Designing a minibinder against organomercurial lyase

The target is organomercurial lyase from Pseudomonadota, an enzyme that cleaves carbon–mercury bonds; the sequence used may cover just one domain. The site comprises several helices, nearby loops and a strand near the end of the chain.

Target sequence: MDKTIYSKKIAESLSSGNHPEEFATLFVTLLRQLVLGRPVSLVALDAALGWPAQKVATVLEQAPGTEYDEQGNILGLALTLRETPHVFEVEGRRLYTWCALDTLMFPVLIGKTARVASRCA

Starting binder, 90 residues: DDDDDLLDEFGKGVVEAVYTADDNVEKVEEMKEFLVDVARLLFGDVDVDAEVERDDDGGTVKLYMTVNAEANESVRNKAPAFSPFLPDFF

Predicted starting complex, target first:
Amino acid sequence: MDKTIYSKKIAESLSSGNHPEEFATLFVTLLRQLVLGRPVSLVALDAALGWPAQKVATVLEQAPGTEYDEQGNILGLALTLRETPHVFEVEGRRLYTWCALDTLMFPVLIGKTARVASRCA
Amino acid sequence: DDDDDLLDEFGKGVVEAVYTADDNVEKVEEMKEFLVDVARLLFGDVDVDAEVERDDDGGTVKLYMTVNAEANESVRNKAPAFSPFLPDFF
């Protein structure tokens, strides 16, 4: 795998910076709730953000890869309760991420120390 | 009052990471350089400790990495960039 190509893609994504402020605010709020170790309801997120009903669901249309359980609660978006090869341990709880790079940003965004273990093939 | 005592240092955090690969020091050194570059792209001029170590049994090579950084509004707004468009890395 050509790491130079990935580095350029990451730099281009970060430099464009075109994500709506609402999505960024939702994302950080979701991370902070997921680290509690339970699926996160859309209703609870709307309430935590002071948003009208179903606005979280609308904003999450920008993230079609969001993982849900059978009850419609969020299991993960980059940080996830579903097991992956990328372990993200925070406050004694074992979570996971979709990729190893996610682990660089999330502890800073949530204001915690995290331990990460990832195996690269 | 100002709530200065709260965890409003949200975005100040520490990453303590161990990345492992099969016994290939050169691959892990390249991964180290890449991850250091990404950390500085995300957080600017921050202290990054990164150390490559061969496991005692010779079966794996580990990268220990610590990043101590503070987020701000710019970093928060860039956080979603990892989710919708990036393929999985590593």

All structures here are computed, and so is every verdict on whether binding rises, falls or holds steady. Each mutant is made from the best binder so far, the incumbent, and compared with it.

1. What does A81Y do in the binder's third helix? Predicted binding is about the same. Ala81 hydrogen-bonds through its backbone to target His19, whereas the tyrosine only grazes target Ser13. The larger side chain finds little to grip, and the incumbent stays.

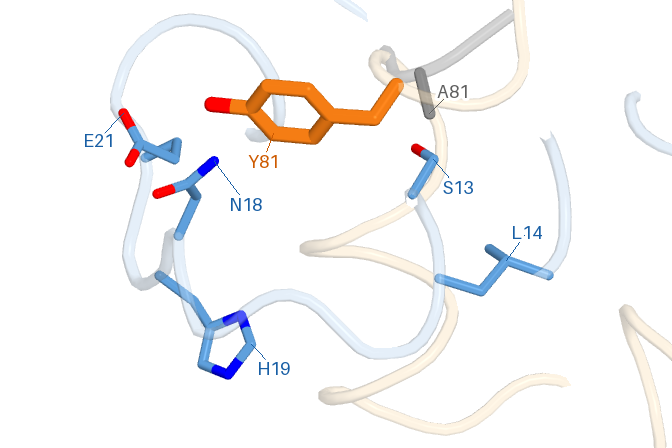
A81Y near target Ser13, Leu14 and His19, with the old side chain gray, the new one orange and target residues blue. Here and below, any dashes link polar atoms that lie close in one sampled model; a bond that most other predictions lack is treated as absent in the text.

2. Can the binder's first strand take V18H? This substitution is predicted to destabilize the complex, and no reliable pose emerges. Val18 makes backbone hydrogen bonds with target Val116 and Ser118. Histidine could make them too, so the likely cause is the side chain, more polar and less suited to a strand.

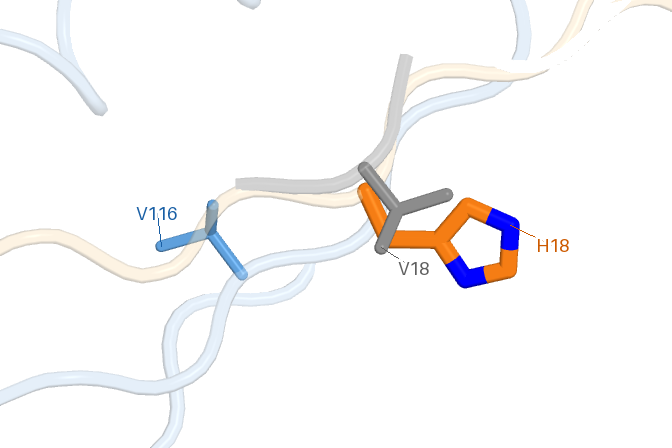
V18H beside target Val116.

3. How does G11Y/L41F/F82R fare? The modelled interaction gets weaker, leaving the binder's position uncertain. Gly11 had a backbone hydrogen bond to target Val108, Leu41 lay against target Ala11 and Leu14, and Phe82 against target Leu14, Leu101 and Met105. A charge in that greasy patch is a plausible culprit, but the substitutions cannot be separated.

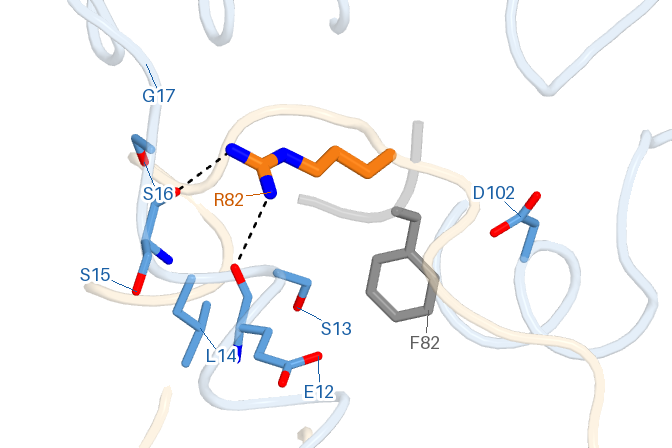
F82R near target Ser13, Leu14 and Asp102.

4. What comes of P80T/D88F? Predicted binding hardly moves. Pro80 rests on target His19, Phe23 and Ala24; threonine keeps Ala24 and reaches Phe27 instead of the others. Binder position 88 merely skims the target with either residue. Contacts are reshuffled, and the incumbent remains.

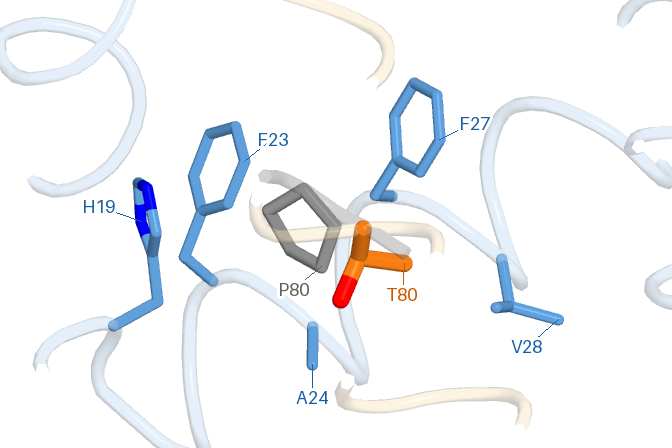
P80T among target His19, Phe23, Ala24 and Phe27.

5. And K27Q/A71V/P84E? The mutant is predicted to bind worse and cannot be placed reliably. Lys27 hydrogen-bonded to the backbone of target Ala121, Ala71 touched target Val108, and Pro84 had no consistent partner. Crowding by valine or an awkward charge on glutamate could be responsible; neither is tested alone.

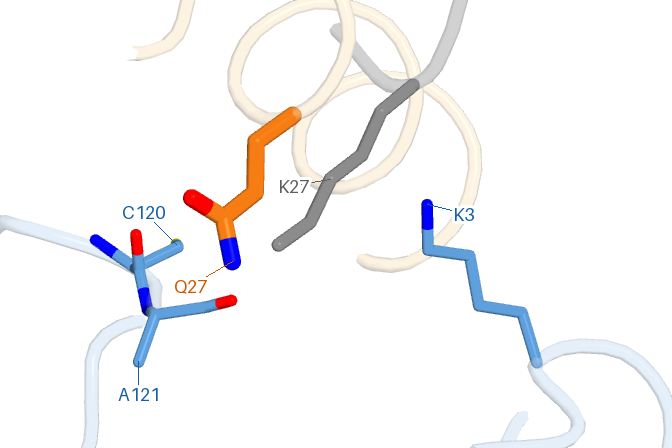
K27Q, overlaid on the earlier design's pose, near target Lys3, Cys120 and Ala121.

6. What happens with K12F, at the start of the binder's first strand? It is predicted to diminish binding, with no trustworthy pose. Lys12 only brushes target Val108, Gly111 and Lys112, so its contacts do not explain the loss.

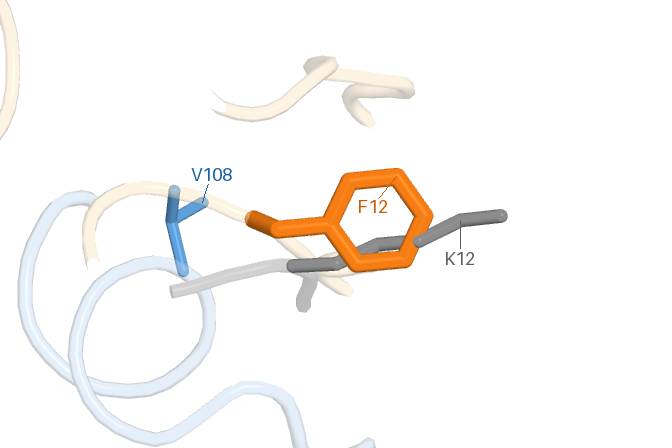
K12F beside target Val108.

7. What about K27L alone, in the binder's second helix? The modelled interaction is essentially unchanged. Leucine gives up the hydrogen bond to target Ala121 and scarcely reaches target Met1. That bond appears dispensable, though the swap earns no place in the incumbent.

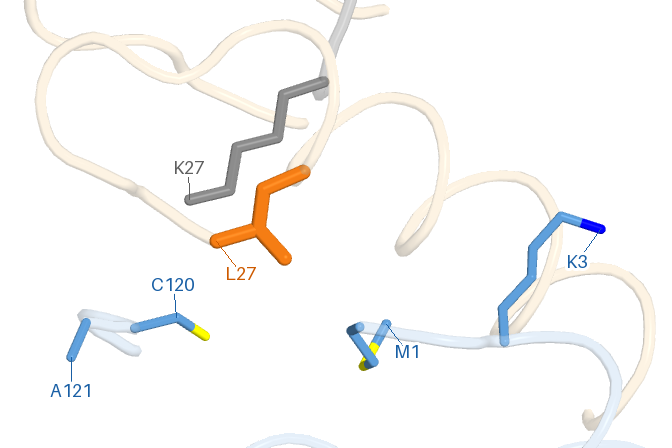
K27L near target Met1, Lys3 and Ala121.

8. Does F90M matter, at the binder's last residue? Predicted binding holds steady. Phe90 covers target Ala100, Leu101 and Cys120, while methionine retains only Ala100. A flexible hydrophobic residue seems adequate here, but phenylalanine stays.

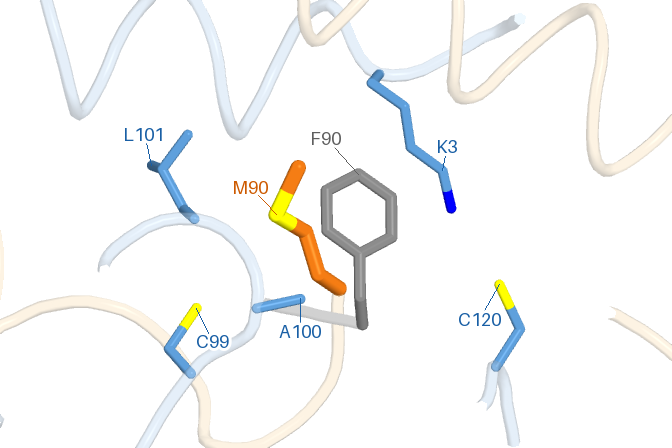
F90M near target Ala100, Leu101 and Cys120.

9. Where does E16Q/A69S/F82I lead? The mutant is predicted to bind about as well as the incumbent, which remains. Gln16 loses glutamate's salt bridge to target Arg115 but keeps the backbone bonds to target Ala114 and Val116. Ser69 loosens the contact with target Val108, and Ile82 holds only Leu14 of phenylalanine's partners. The strand pairing may count for more than the charge.

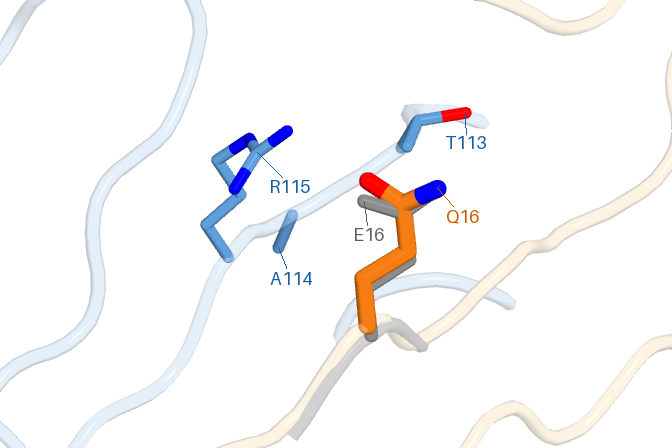
E16Q beside target Thr113, Ala114 and Arg115.

10. What is the effect of F34Y/S83R? The pair is predicted to destabilize the complex, and no dependable pose is found. Phe34 nestled among target Tyr6, Ser7, Ile10 and Leu101, while Ser83 had no lasting contact. Either a buried hydroxyl or a bulky arginine might be at fault.

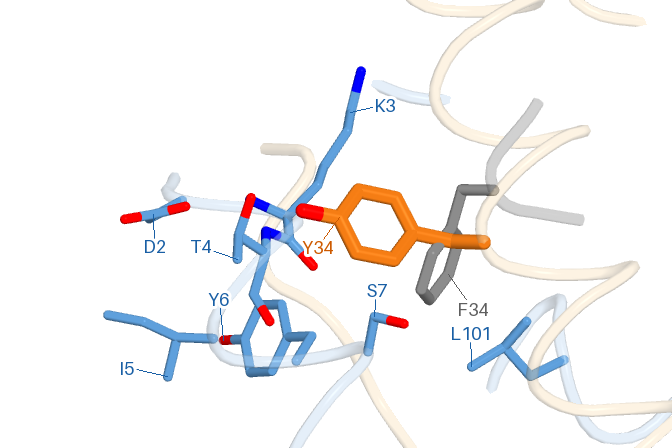
F34Y, overlaid on the earlier design's pose, near target Tyr6, Ser7 and Leu101.

11. How does the binder's third strand respond to M65Q? The modelled interaction gets weaker, and the pose becomes uncertain. Met65 lay against target Leu104. Glutamine is similar in length but polar, which suggests that this spot needs a hydrophobic side chain.

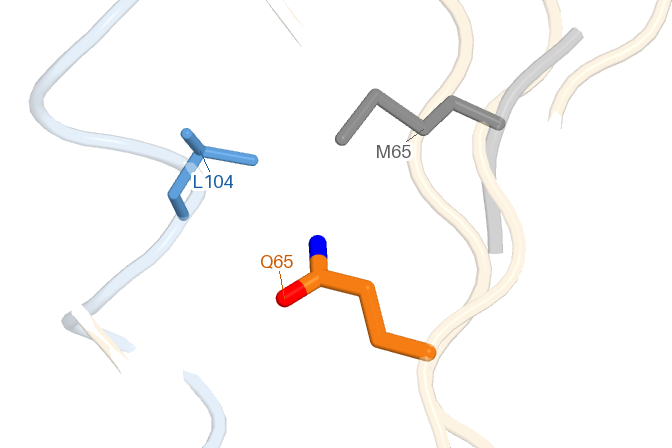
M65Q, overlaid on the earlier design's pose, beside target Leu104.

12. What does P84V bring to the binder's third helix? It is predicted to boost binding. Where proline had no consistent partner, valine meets target Phe27 and Leu77. Binder Phe82 also gains target Ile10, and binder Ser83 gains target Phe27. Valine probably fills a hydrophobic patch, and removing proline may help the helix settle. This mutant becomes the incumbent.

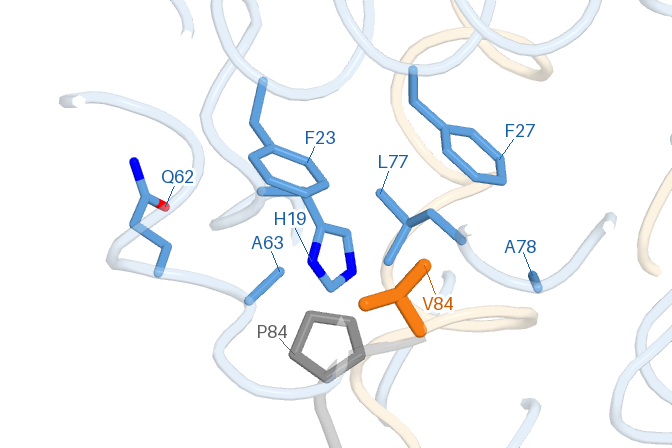
P84V near target Phe23, Phe27 and Leu77.

13. What follows from V14S/K78A? The pair is predicted to stabilize the complex and is carried forward. Ser14 keeps the backbone bonds to target Lys112 and Ala114 and replaces valine's packing on target Thr113 with a hydrogen bond. Lys78 leaned on target Leu14, whereas alanine sits against target His19. Salt bridges to target Lys3 and Glu21 disappear, apparently at a tolerable cost. Either substitution could account for the gain.

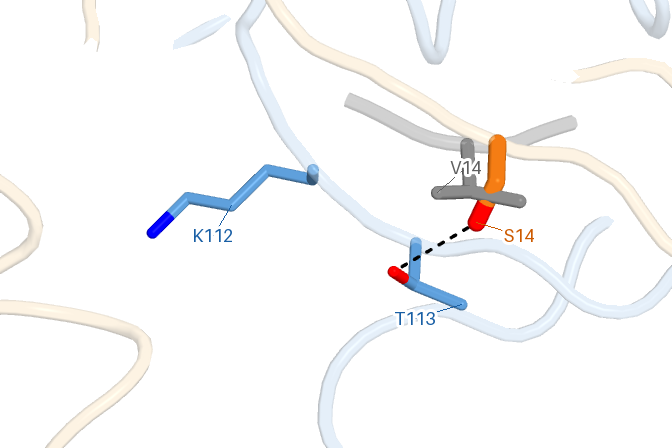
V14S beside target Lys112 and Thr113.

14. What does G11W do in the loop before the binder's first strand? Predicted binding stays level. Glycine by now only grazes target Val108; tryptophan presses against it, but binder Ala69 loses that same partner. One contact seems to replace another, and glycine is retained.

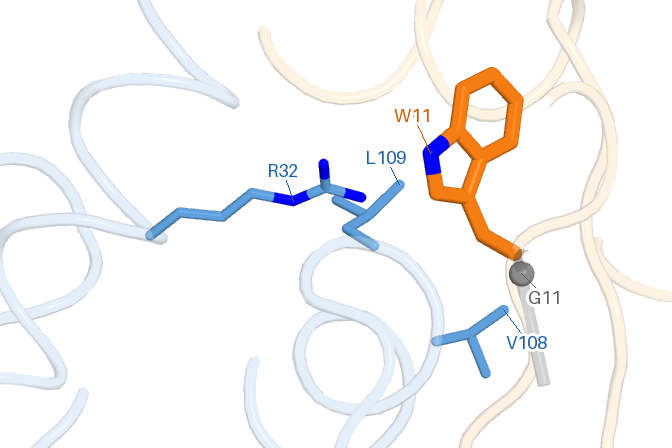
G11W near target Arg32, Val108 and Leu109.

15. How about V67M, in the binder's third strand? The modelled interaction gets stronger, making this the incumbent. Both residues touch target Leu104, and binder Tyr19 now also reaches target Val116. The contacts explain little, though the longer, flexible methionine may fit around the leucine more snugly.

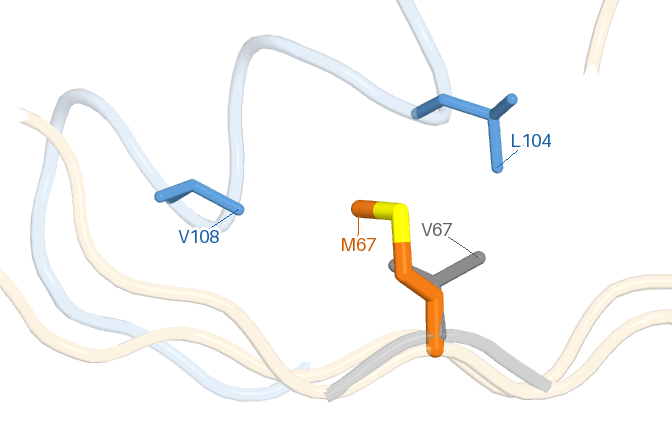
V67M near target Leu104 and Val108.

16. What results from S14Q/S83R? This mutant is predicted to bind worse and is set aside. Gln14 keeps the backbone pairing but loses serine's hydrogen bond to target Thr113. Ser83 now touches target Phe27 and Phe106 and hydrogen-bonds to target Asp102; arginine instead lies against target Phe23, Ala63, Leu77 and Trp98, while binder Val84 loses target Phe27 and Leu77. Arginine may displace its neighbor, but neither mutant containing it tests it alone.

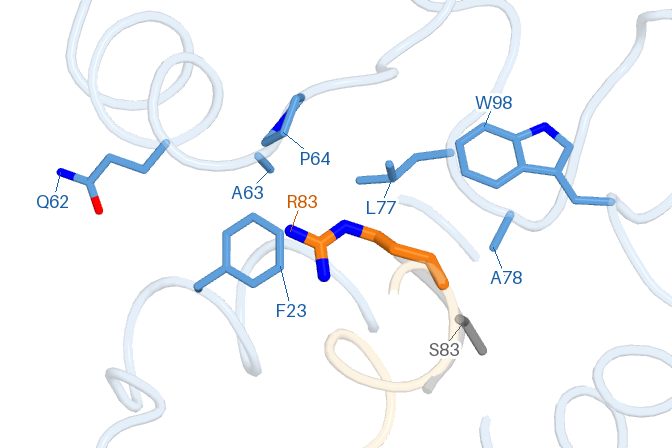
S83R near target Phe23, Ala63, Leu77 and Trp98.

17. What does D3L/A21F/N77K do? It is predicted to boost binding and is kept. Binder position 3 has no regular partner before or after. Phe21 rests on target Cys120 and Lys77 on target His19, which alanine and asparagine only brushed. Binder Thr20 and Asp22 also engage target Arg119, the latter by a salt bridge. Longer side chains plausibly close gaps, though none can take sole credit.

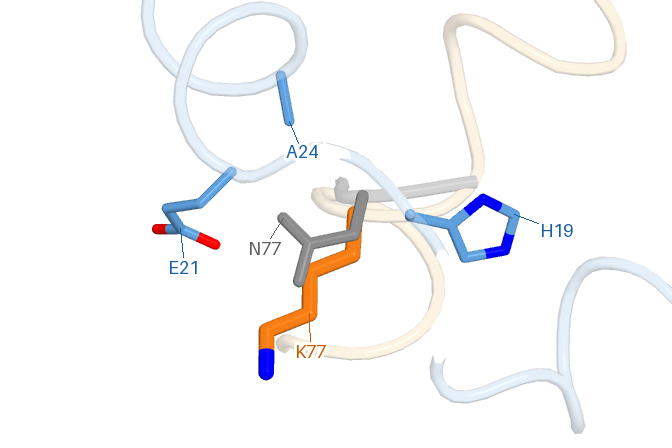
N77K near target His19, Glu21 and Ala24.

That last mutant is the best overall. It carries D3L/V14S/A21F/V67M/N77K/K78A/P84V and is predicted to bind far better than the starting design, with a confidently modelled interface.

Final binder: DDLDDLLDEFGKGSVEAVYTFDDNVEKVEEMKEFLVDVARLLFGDVDVDAEVERDDDGGTVKLYMTMNAEANESVRKAAPAFSVFLPDFF

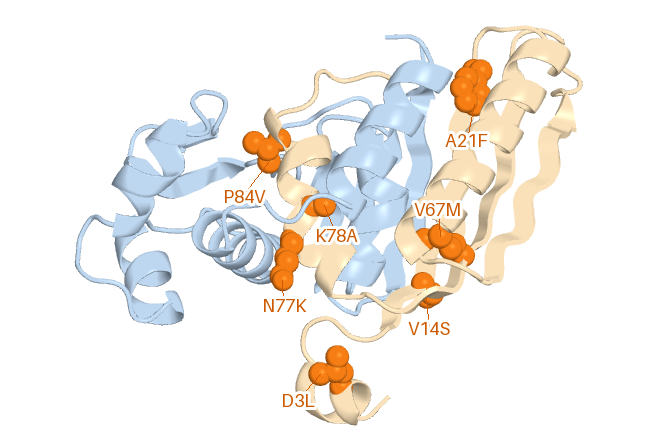
The final complex, with the target pale blue, the binder pale orange and side chains that differ from the start as orange spheres.

So what does this target want? The predictions favor a binder strand, residues 14 to 20, paired backbone to backbone with target Lys112 through Cys120. Valine suits binder position 18, and Tyr19 both packs against the target and hydrogen-bonds to its Thr103. Serine at 14 and phenylalanine at 21 also fit, though each arrived with other substitutions.

They also favor hydrophobic cover for the target's helices: binder Met65 and Met67 on target Leu104, binder Phe34 on target Tyr6, and binder Phe82 on target Ile10, Leu14 and Met105. Around target Phe27, the best model places binder Val84 beside a small Ser83 that hydrogen-bonds to target Asp102.

The predictions argue against histidine at binder position 18, phenylalanine at 12 and glutamine at 65 and, less certainly, against arginine at 82 or 83 and glutamate at 84. Extra bulk at 11 or 81 brings no predicted benefit, and the polar contacts of binder Lys27 and the Glu16 side chain appear optional.